Scientist: A tryptophan on a strand, with loop residues around it, marks the site on our target, a DUF6194 domain-containing protein from Pseudonocardia.

The target sequence is: MDIASIRQHIVDTHPGTSVLEAHGDLYFVHDPARDLPPERQLPWATIVTSDAHDTASRLDRPGVFRLNLGLPKALFADLWPDDAEHDPTALDVLVPHPVYGPMHWVAVLNPDTTWPAVRDLLAHAHALAERKYANASRRRDGA

The starting minibinder, 65 residues long, is: MSRKEELLEAFIDFLREEFGDVSPEAVKALKEFKDGEITPEDVKDDEEALEFAMYFDMKWGAIQQ

Predicted complex (target, then binder):
Amino acid sequence: MDIASIRQHIVDTHPGTSVLEAHGDLYFVHDPARDLPPERQLPWATIVTSDAHDTASRLDRPGVFRLNLGLPKALFADLWPDDAEHDPTALDVLVPHPVYGPMHWVAVLNPDTTWPAVRDLLAHAHALAERKYANASRRRDGA
Amino acid sequence: MSRKEELLEAFIDFLREEFGDVSPEAVKALKEFKDGEITPEDVKDDEEALEFAMYFDMKWGAIQQ
């Protein structure tokens, strides 16, 4: 899968998703009303193409990118029940996010054979973003 | 006030609305993240601070264009 195909899949299959682009990076935000102020436009998935923020994946290699997504805690725990070492520079390997793994984010470089599994995880990440959005909306309405 | 300062203040207000009481320590950490004085590794054992750092880092990058 390339960046354009992943972007199109995410937007086409996950209702309410907006895409923000900055410095070659993509940020996928659940904003179904298209009216969130900037501070509430929190990404549920990202595609990063450079080492600007971290160097753990060596994104300085031509054509290498990292897809990142935030998962529910229980699902994250099911993926890696052990304290095994992970190689965040490996292509087409699902790993804990090298920086935000403690927040249950996961990462994959240039998904290929892993794409069917990653696609299913994207649906879970989007559902989590929908729940957070709905909960936040109820709190504001109750005020 | 600079664009970064305006976004930080708006982000702190969002955190107070979403999570209630935001500690003075978390506010100080966010200011240090904004200024580049600390990294997520510096707060890896503080789940609240790490979550805020993550959202600020990912969001700030998108806004800074």

Colleague: Every structure and outcome here comes from a computational prediction, with no laboratory measurement behind it.

Scientist: The starting design has no reliable placement on the target, so its contacts are unknown. If L50F and Y55Q are made in helix 3, does binding suffer?

Colleague: No, predicted binding improves greatly, and this mutant becomes the running best. Binder Phe50 rests against target Tyr100, Pro102 and Met103, while binder Gln55 meets target Leu42. An aromatic ring plausibly suits that nonpolar loop, though neither substitution can be credited alone.

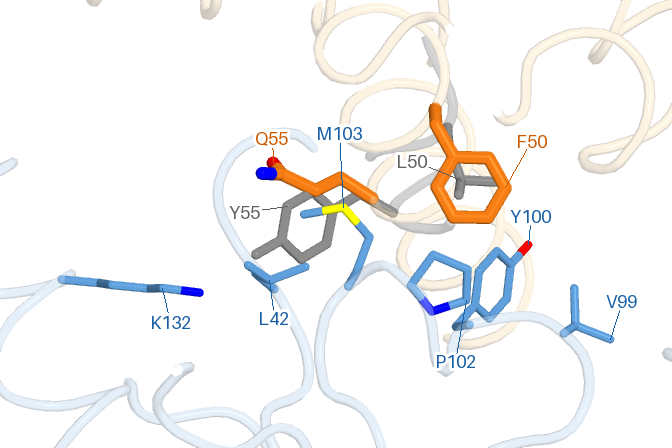
L50F and Y55Q near target Leu42, Tyr100, Pro102 and Met103, with old side chains gray, new ones orange and target residues blue. Throughout, dashed lines are the polar contacts of just the one model drawn; the text follows the consensus of the predictions, so the two can differ.

Scientist: Binder Met58 lies against target Pro43, Tyr100 and Trp105, and binder Gln64 grazes target Ala22. Is M58L with Q64G better, worse or the same as the running best?

Colleague: Far worse, as predicted, with no dependable placement. Branched leucine may fit less well than flexible methionine, or glycine may loosen the binder's tail.

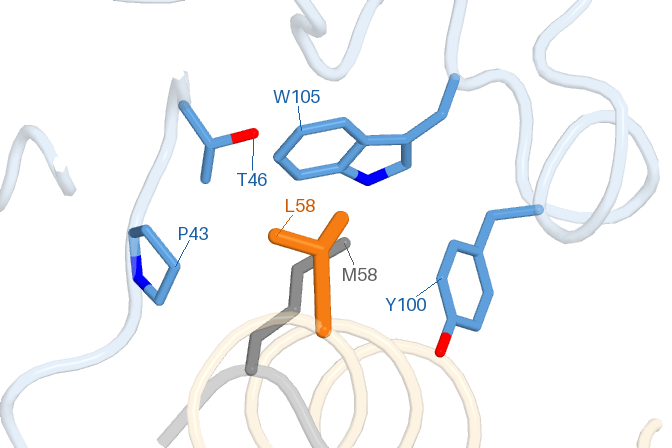
M58L beside target Pro43, Thr46, Tyr100 and Trp105.

Scientist: In helix 3, binder Lys59 touches target Glu39 and Leu42 and hydrogen-bonds to the Glu39 backbone. The backbone of binder Gly61 bonds to target Tyr27. Would K59Y with G61W be a step backward?

Colleague: Yes, predicted binding worsens sharply, and no clear complex emerges. Two large rings may crowd the helix away from the target.

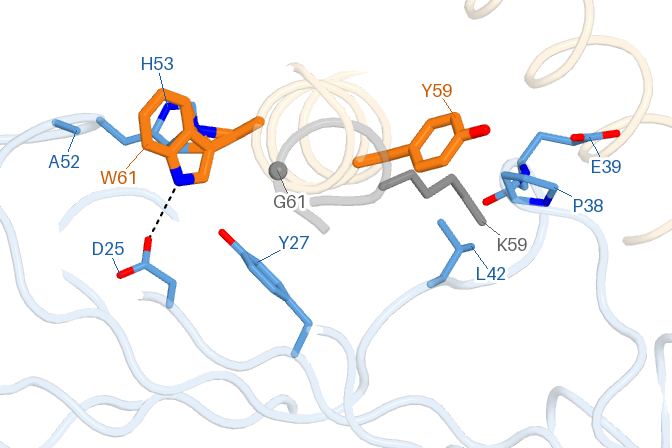
K59Y and G61W near target Tyr27, Glu39 and Leu42.

Scientist: Binder Glu17, in helix 1, forms a salt bridge with target Arg40. What's the verdict on E17M?

Colleague: Unfavorable, with much weaker predicted binding. Methionine only brushes that arginine. Binder Glu18 gains contact with target Arg139, and binder Lys59 moves its hydrogen bond from target Glu39 to Gln41. Losing the charge pair is the likely cost.

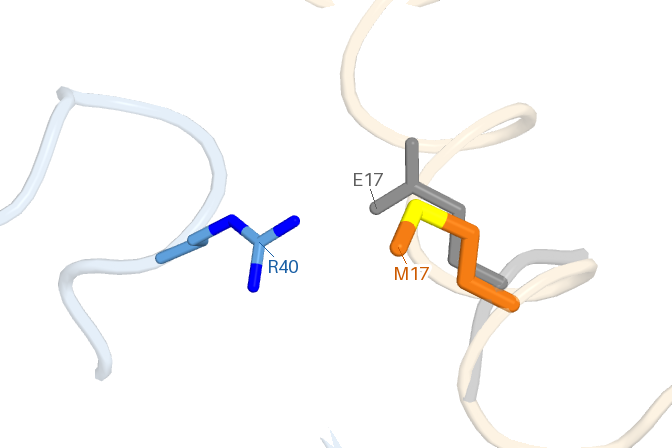
E17M beside target Arg40.

Scientist: Binder Ala10, in helix 1, touches target Glu39, as does binder Lys59. If A10V and K59M are made, does binding suffer?

Colleague: Yes, predicted binding suffers badly, and the binder's position becomes uncertain. Methionine cannot donate lysine's hydrogen bond, and valine may crowd position 10, but their effects cannot be separated.

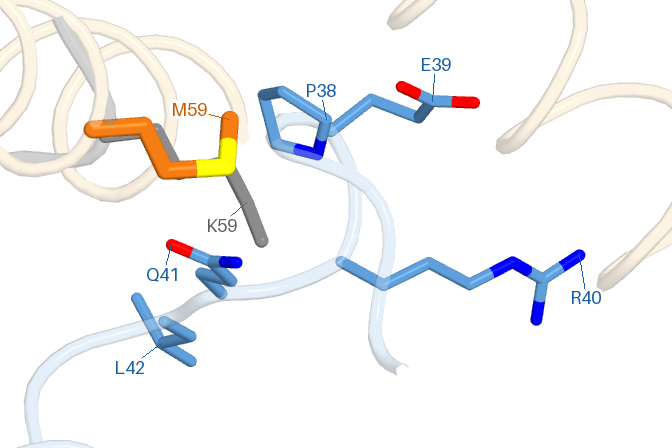
K59M near target Glu39, Gln41 and Leu42.

Scientist: Binder Asp57, in helix 3, hydrogen-bonds to target Tyr100. How does D57F compare with the running best?

Colleague: It is predicted to be worse. Phenylalanine finds no steady partner and the binder shifts. Despite gains such as a salt bridge from binder Glu47 to target Lys73, binder Phe50 leaves target Tyr100 and Pro102, and binder Met54 leaves target Trp105. That lost packing may explain the decline.

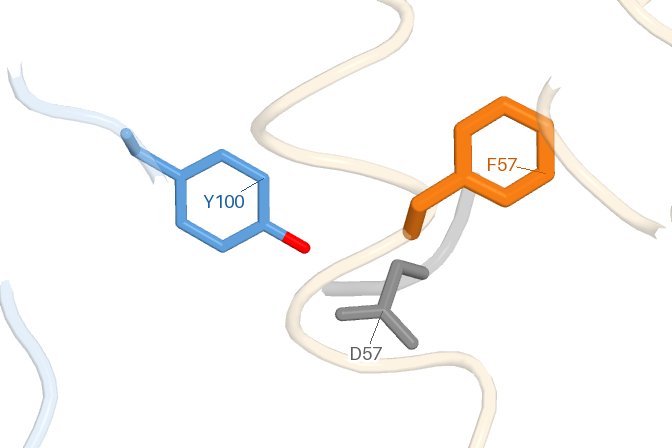
D57F beside target Tyr100.

Scientist: Binder Ala10 meets target Glu39, and binder Phe50 covers target Tyr100, Pro102 and Met103. Would A10R with F50I set the binder back?

Colleague: Yes, modelled binding is far weaker. Arginine forms a salt bridge with target Glu39, but isoleucine reaches only target Met103. The binder shifts, and its Met54 and Met58 lose target Trp105 and Pro43, respectively. The new charge pair apparently cannot offset the disturbed packing.

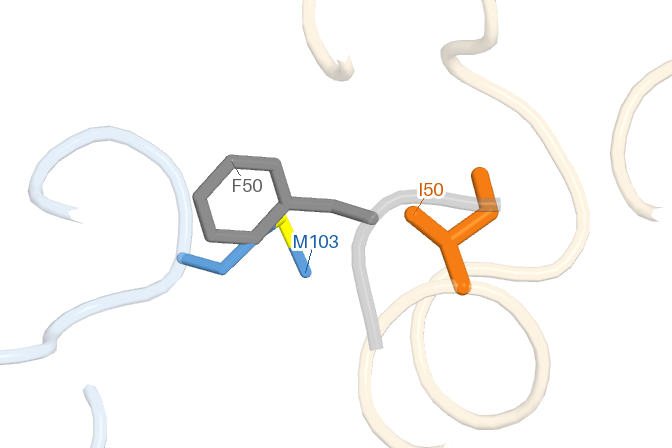
F50I beside target Met103, with the old binder laid onto the new pose.

Scientist: Binder Pro40, in a loop, touches target Tyr100, and binder Glu51, in helix 3, touches target Met103. What's the verdict on P40R with E51F?

Colleague: Strongly unfavorable in the prediction, which no longer settles on a bound arrangement. Either large side chain might fit poorly against this target loop, but no reliable contacts show which.

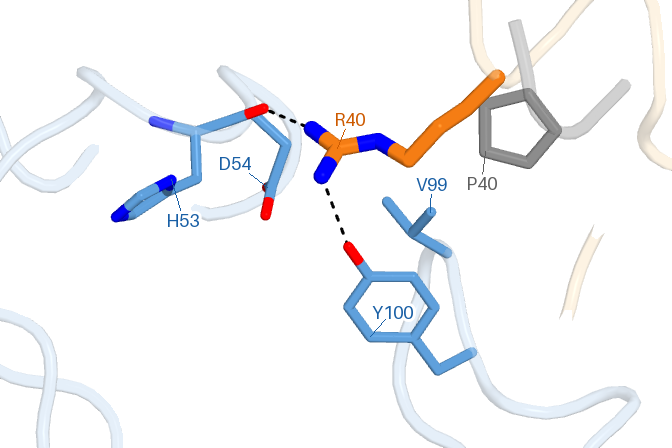
P40R near target His53, Asp54, Val99 and Tyr100.

Scientist: Binder Lys59 contacts target Glu39 and Leu42, and binder Ile63, a turn further along, contacts target Pro38. If K59V and I63H are made, does binding suffer?

Colleague: No, it is predicted to improve greatly, and both substitutions join the running best. Valine keeps lysine's two packing partners without the hydrogen bond. Histidine retains target Pro38 and hydrogen-bonds to target Gln41, while binder Phe14 gains target Leu42. Compact packing, the new polar bond or both could be responsible.

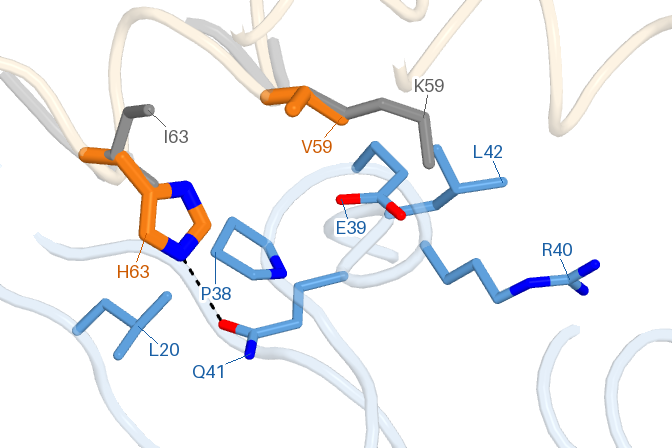
K59V and I63H near target Pro38, Glu39, Gln41 and Leu42.

Scientist: Binder Glu18, in helix 1, now forms salt bridges with target Arg40 and Arg139 and touches Ala136. Binder Val59 meets target Glu39 and Leu42. Is E18D with V59T better, worse or the same?

Colleague: Much worse, by the prediction. Aspartate pairs with target Arg140 instead and makes a backbone hydrogen bond to target Arg139. Threonine keeps target Glu39 but loses Leu42. Shorter reach at 18 or added polarity at 59 may be to blame.

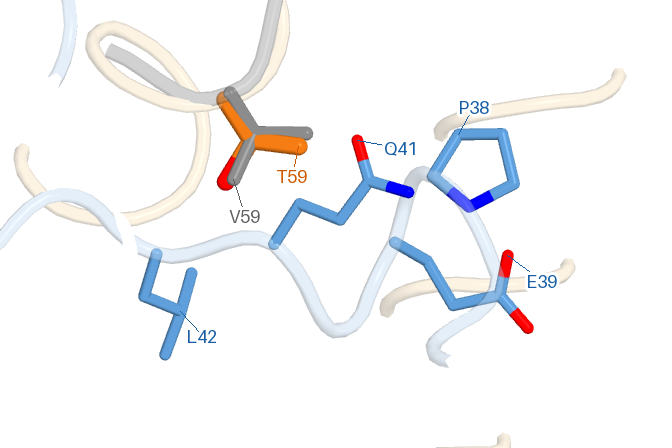
V59T beside target Glu39 and Leu42.

Scientist: Binder Pro40 now sits against target Val99 and Tyr100. Would P40L be a step backward?

Colleague: No, a predicted step forward, and it carries into the running best. Leucine touches only target Tyr100, so the contacts alone don't explain the gain. It may fit the ring better or let the binder's loop relax.

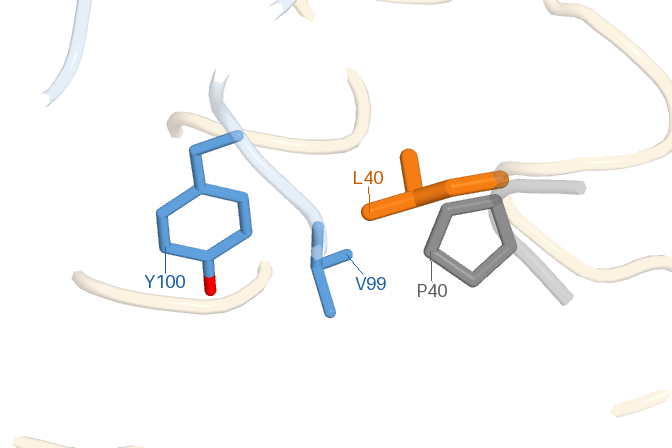
P40L beside target Val99 and Tyr100.

Scientist: Binder Phe11, in helix 1, leans on target Glu39. What's the verdict on F11N?

Colleague: Unfavorable, with weaker computed binding. Asparagine hydrogen-bonds to the backbone of target Glu39, and binder Phe50 regains target Tyr100. The ring's packing seems worth more than a bond that must compete with water.

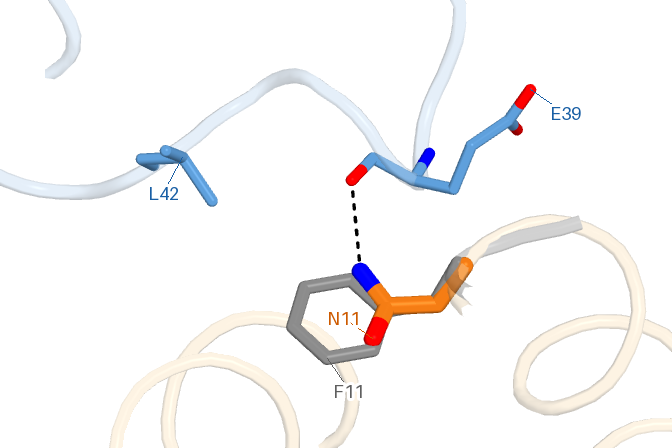
F11N near target Glu39 and Leu42.

Scientist: Binder Phe14, in helix 1, contacts target Arg40 and Leu42, and binder Val59 contacts target Glu39 and Leu42. Does binding suffer with F14W and V59F?

Colleague: Yes, it is expected to suffer severely. Tryptophan keeps only target Arg40, while phenylalanine spreads across target Glu39 through Pro43. Binder Gln65 loses its backbone bond to target His23. The extra bulk may disturb the fit even as it reaches further.

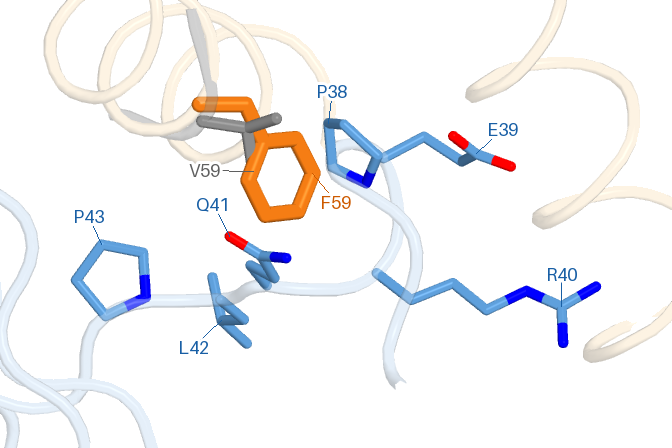
V59F alongside target Pro38 through Pro43.

Scientist: Binder Leu7, in helix 1, touches target Pro38 and Glu39, and binder Phe50 touches target Pro102 and Met103. Where does L7F with F50Y stand against the running best?

Colleague: Its predicted binding is worse. Both positions keep their partners, and tyrosine adds a hydrogen bond to the backbone of target Val99. These contacts leave the decline unexplained.

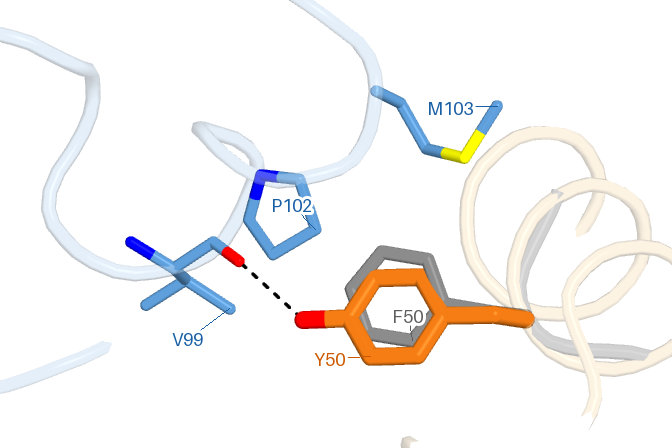
F50Y beside target Val99, Pro102 and Met103.

Scientist: In helix 3, binder Glu51 meets target Met103, and binder Ala62 faces Leu20 and Tyr27 on the target's strands. Would E51L with A62M be a step backward?

Colleague: Yes, modelled binding worsens. Leucine keeps target Met103, and methionine adds target Val29, Gln41 and Pro43. However, binder Val59 loses target Leu42, and binder His63 loses its packing against target Leu20 and Gln41. Methionine may be displacing its neighbors, though E51L could contribute.

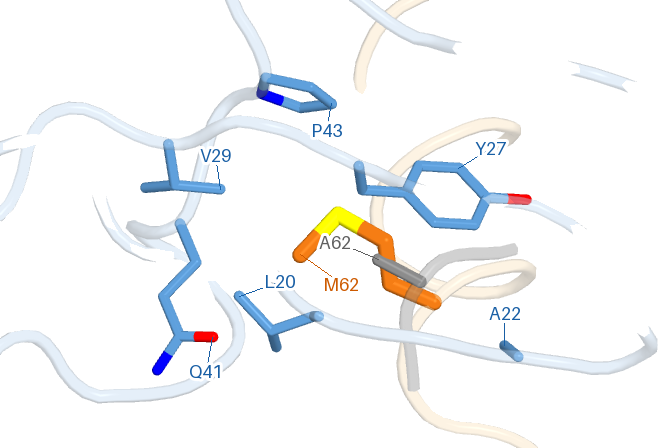
A62M among target Leu20, Tyr27, Val29, Gln41 and Pro43.

Scientist: Binder Glu17 pairs with target Arg40, and binder Met58 nestles among target Pro43, Tyr100 and Trp105. What's the verdict on E17D with M58Q?

Colleague: Neutral. Predicted binding is about unchanged, so the running best stays. Aspartate preserves the salt bridge, and glutamine keeps methionine's partners. A negative charge at 17 and an unbranched chain of similar length at 58 may be enough.

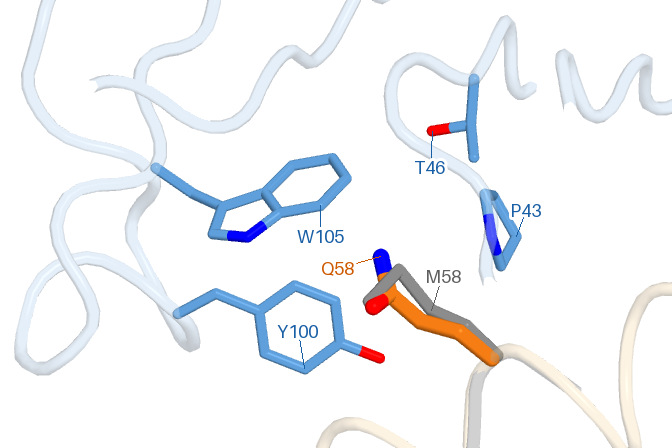
M58Q beside target Pro43, Thr46, Tyr100 and Trp105.

Scientist: Binder Glu18 now touches target Ala136 and makes a backbone bond to target Arg139, while binder Leu40 meets target Tyr100. If E18Y and L40V are made, does binding suffer?

Colleague: No, it is predicted to hold roughly steady, and neither is kept. Those contacts persist, and tyrosine adds target Asn135. Target Tyr100 gains binder Phe50 but loses binder Met58. Both substitutions appear tolerated, although their effects could cancel.

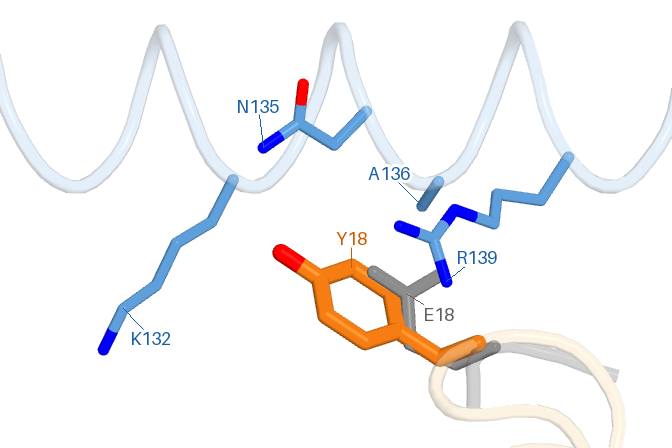
E18Y near target Asn135, Ala136 and Arg139.

Scientist: Binder Glu18 has those same partners, and binder Asp57 hydrogen-bonds to target Tyr100. Is E18Y with D57M better, worse or the same?

Colleague: About the same in the prediction, leaving the running best in place. Tyrosine again adds target Asn135, while methionine only skims target Tyr100. The aspartate's bond therefore looks dispensable, suggesting that the trouble with D57F is the ring's shape or bulk.

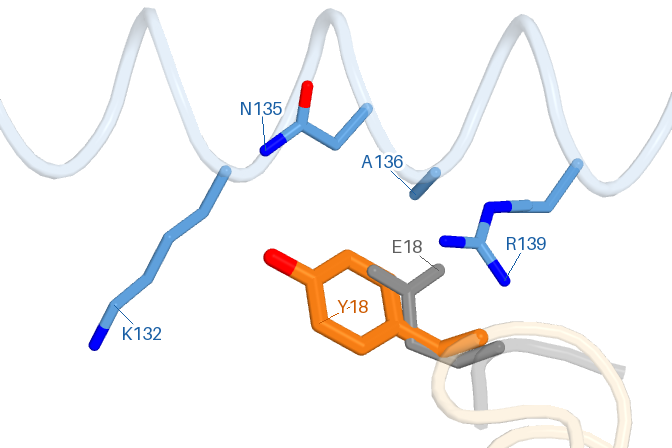
E18Y beside target Lys132, Asn135, Ala136 and Arg139.

Scientist: Which design is best overall?

Colleague: The one carrying P40L, L50F, Y55Q, K59V and I63H. Its interface is confidently modelled, and its predicted binding is far better than the starting design's.

Its sequence is: MSRKEELLEAFIDFLREEFGDVSPEAVKALKEFKDGEITLEDVKDDEEAFEFAMQFDMVWGAHQQ

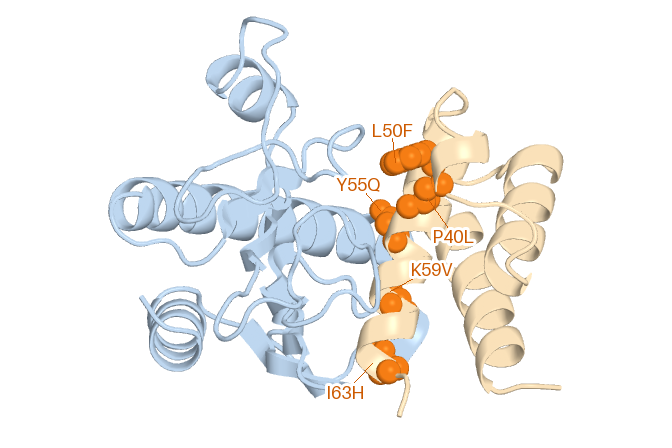
The final complex, with the target pale blue, the binder pale orange and side chains that differ from the start as orange spheres.

Scientist: So what does this target want from a binder?

Colleague: The predictions favor largely nonpolar packing around target Tyr100, Pro102, Met103 and Trp105, supplied by binder Leu40, Phe50, Met54 and Met58. Valine at 40 and glutamine at 58 appear acceptable too.

Along target Pro38 through Leu42, they favor binder Phe11 and Phe14, a compact valine at 59, a hydrogen-bonding histidine at 63, and an acid at 17 to pair with target Arg40. Binder Gln55 also rests on this stretch, and the binder's small Ala62 fits against the target's strands.

They disfavor removing the charge at binder position 17, or placing asparagine at 11 or phenylalanine at 57. Less certainly, because those substitutions come in pairs, they discourage leucine at 58, replacing Phe50, rings at 59 and extra bulk at 61 or 62. Above all, they favor preserving the existing packing over adding a hydrogen bond or salt bridge at its expense.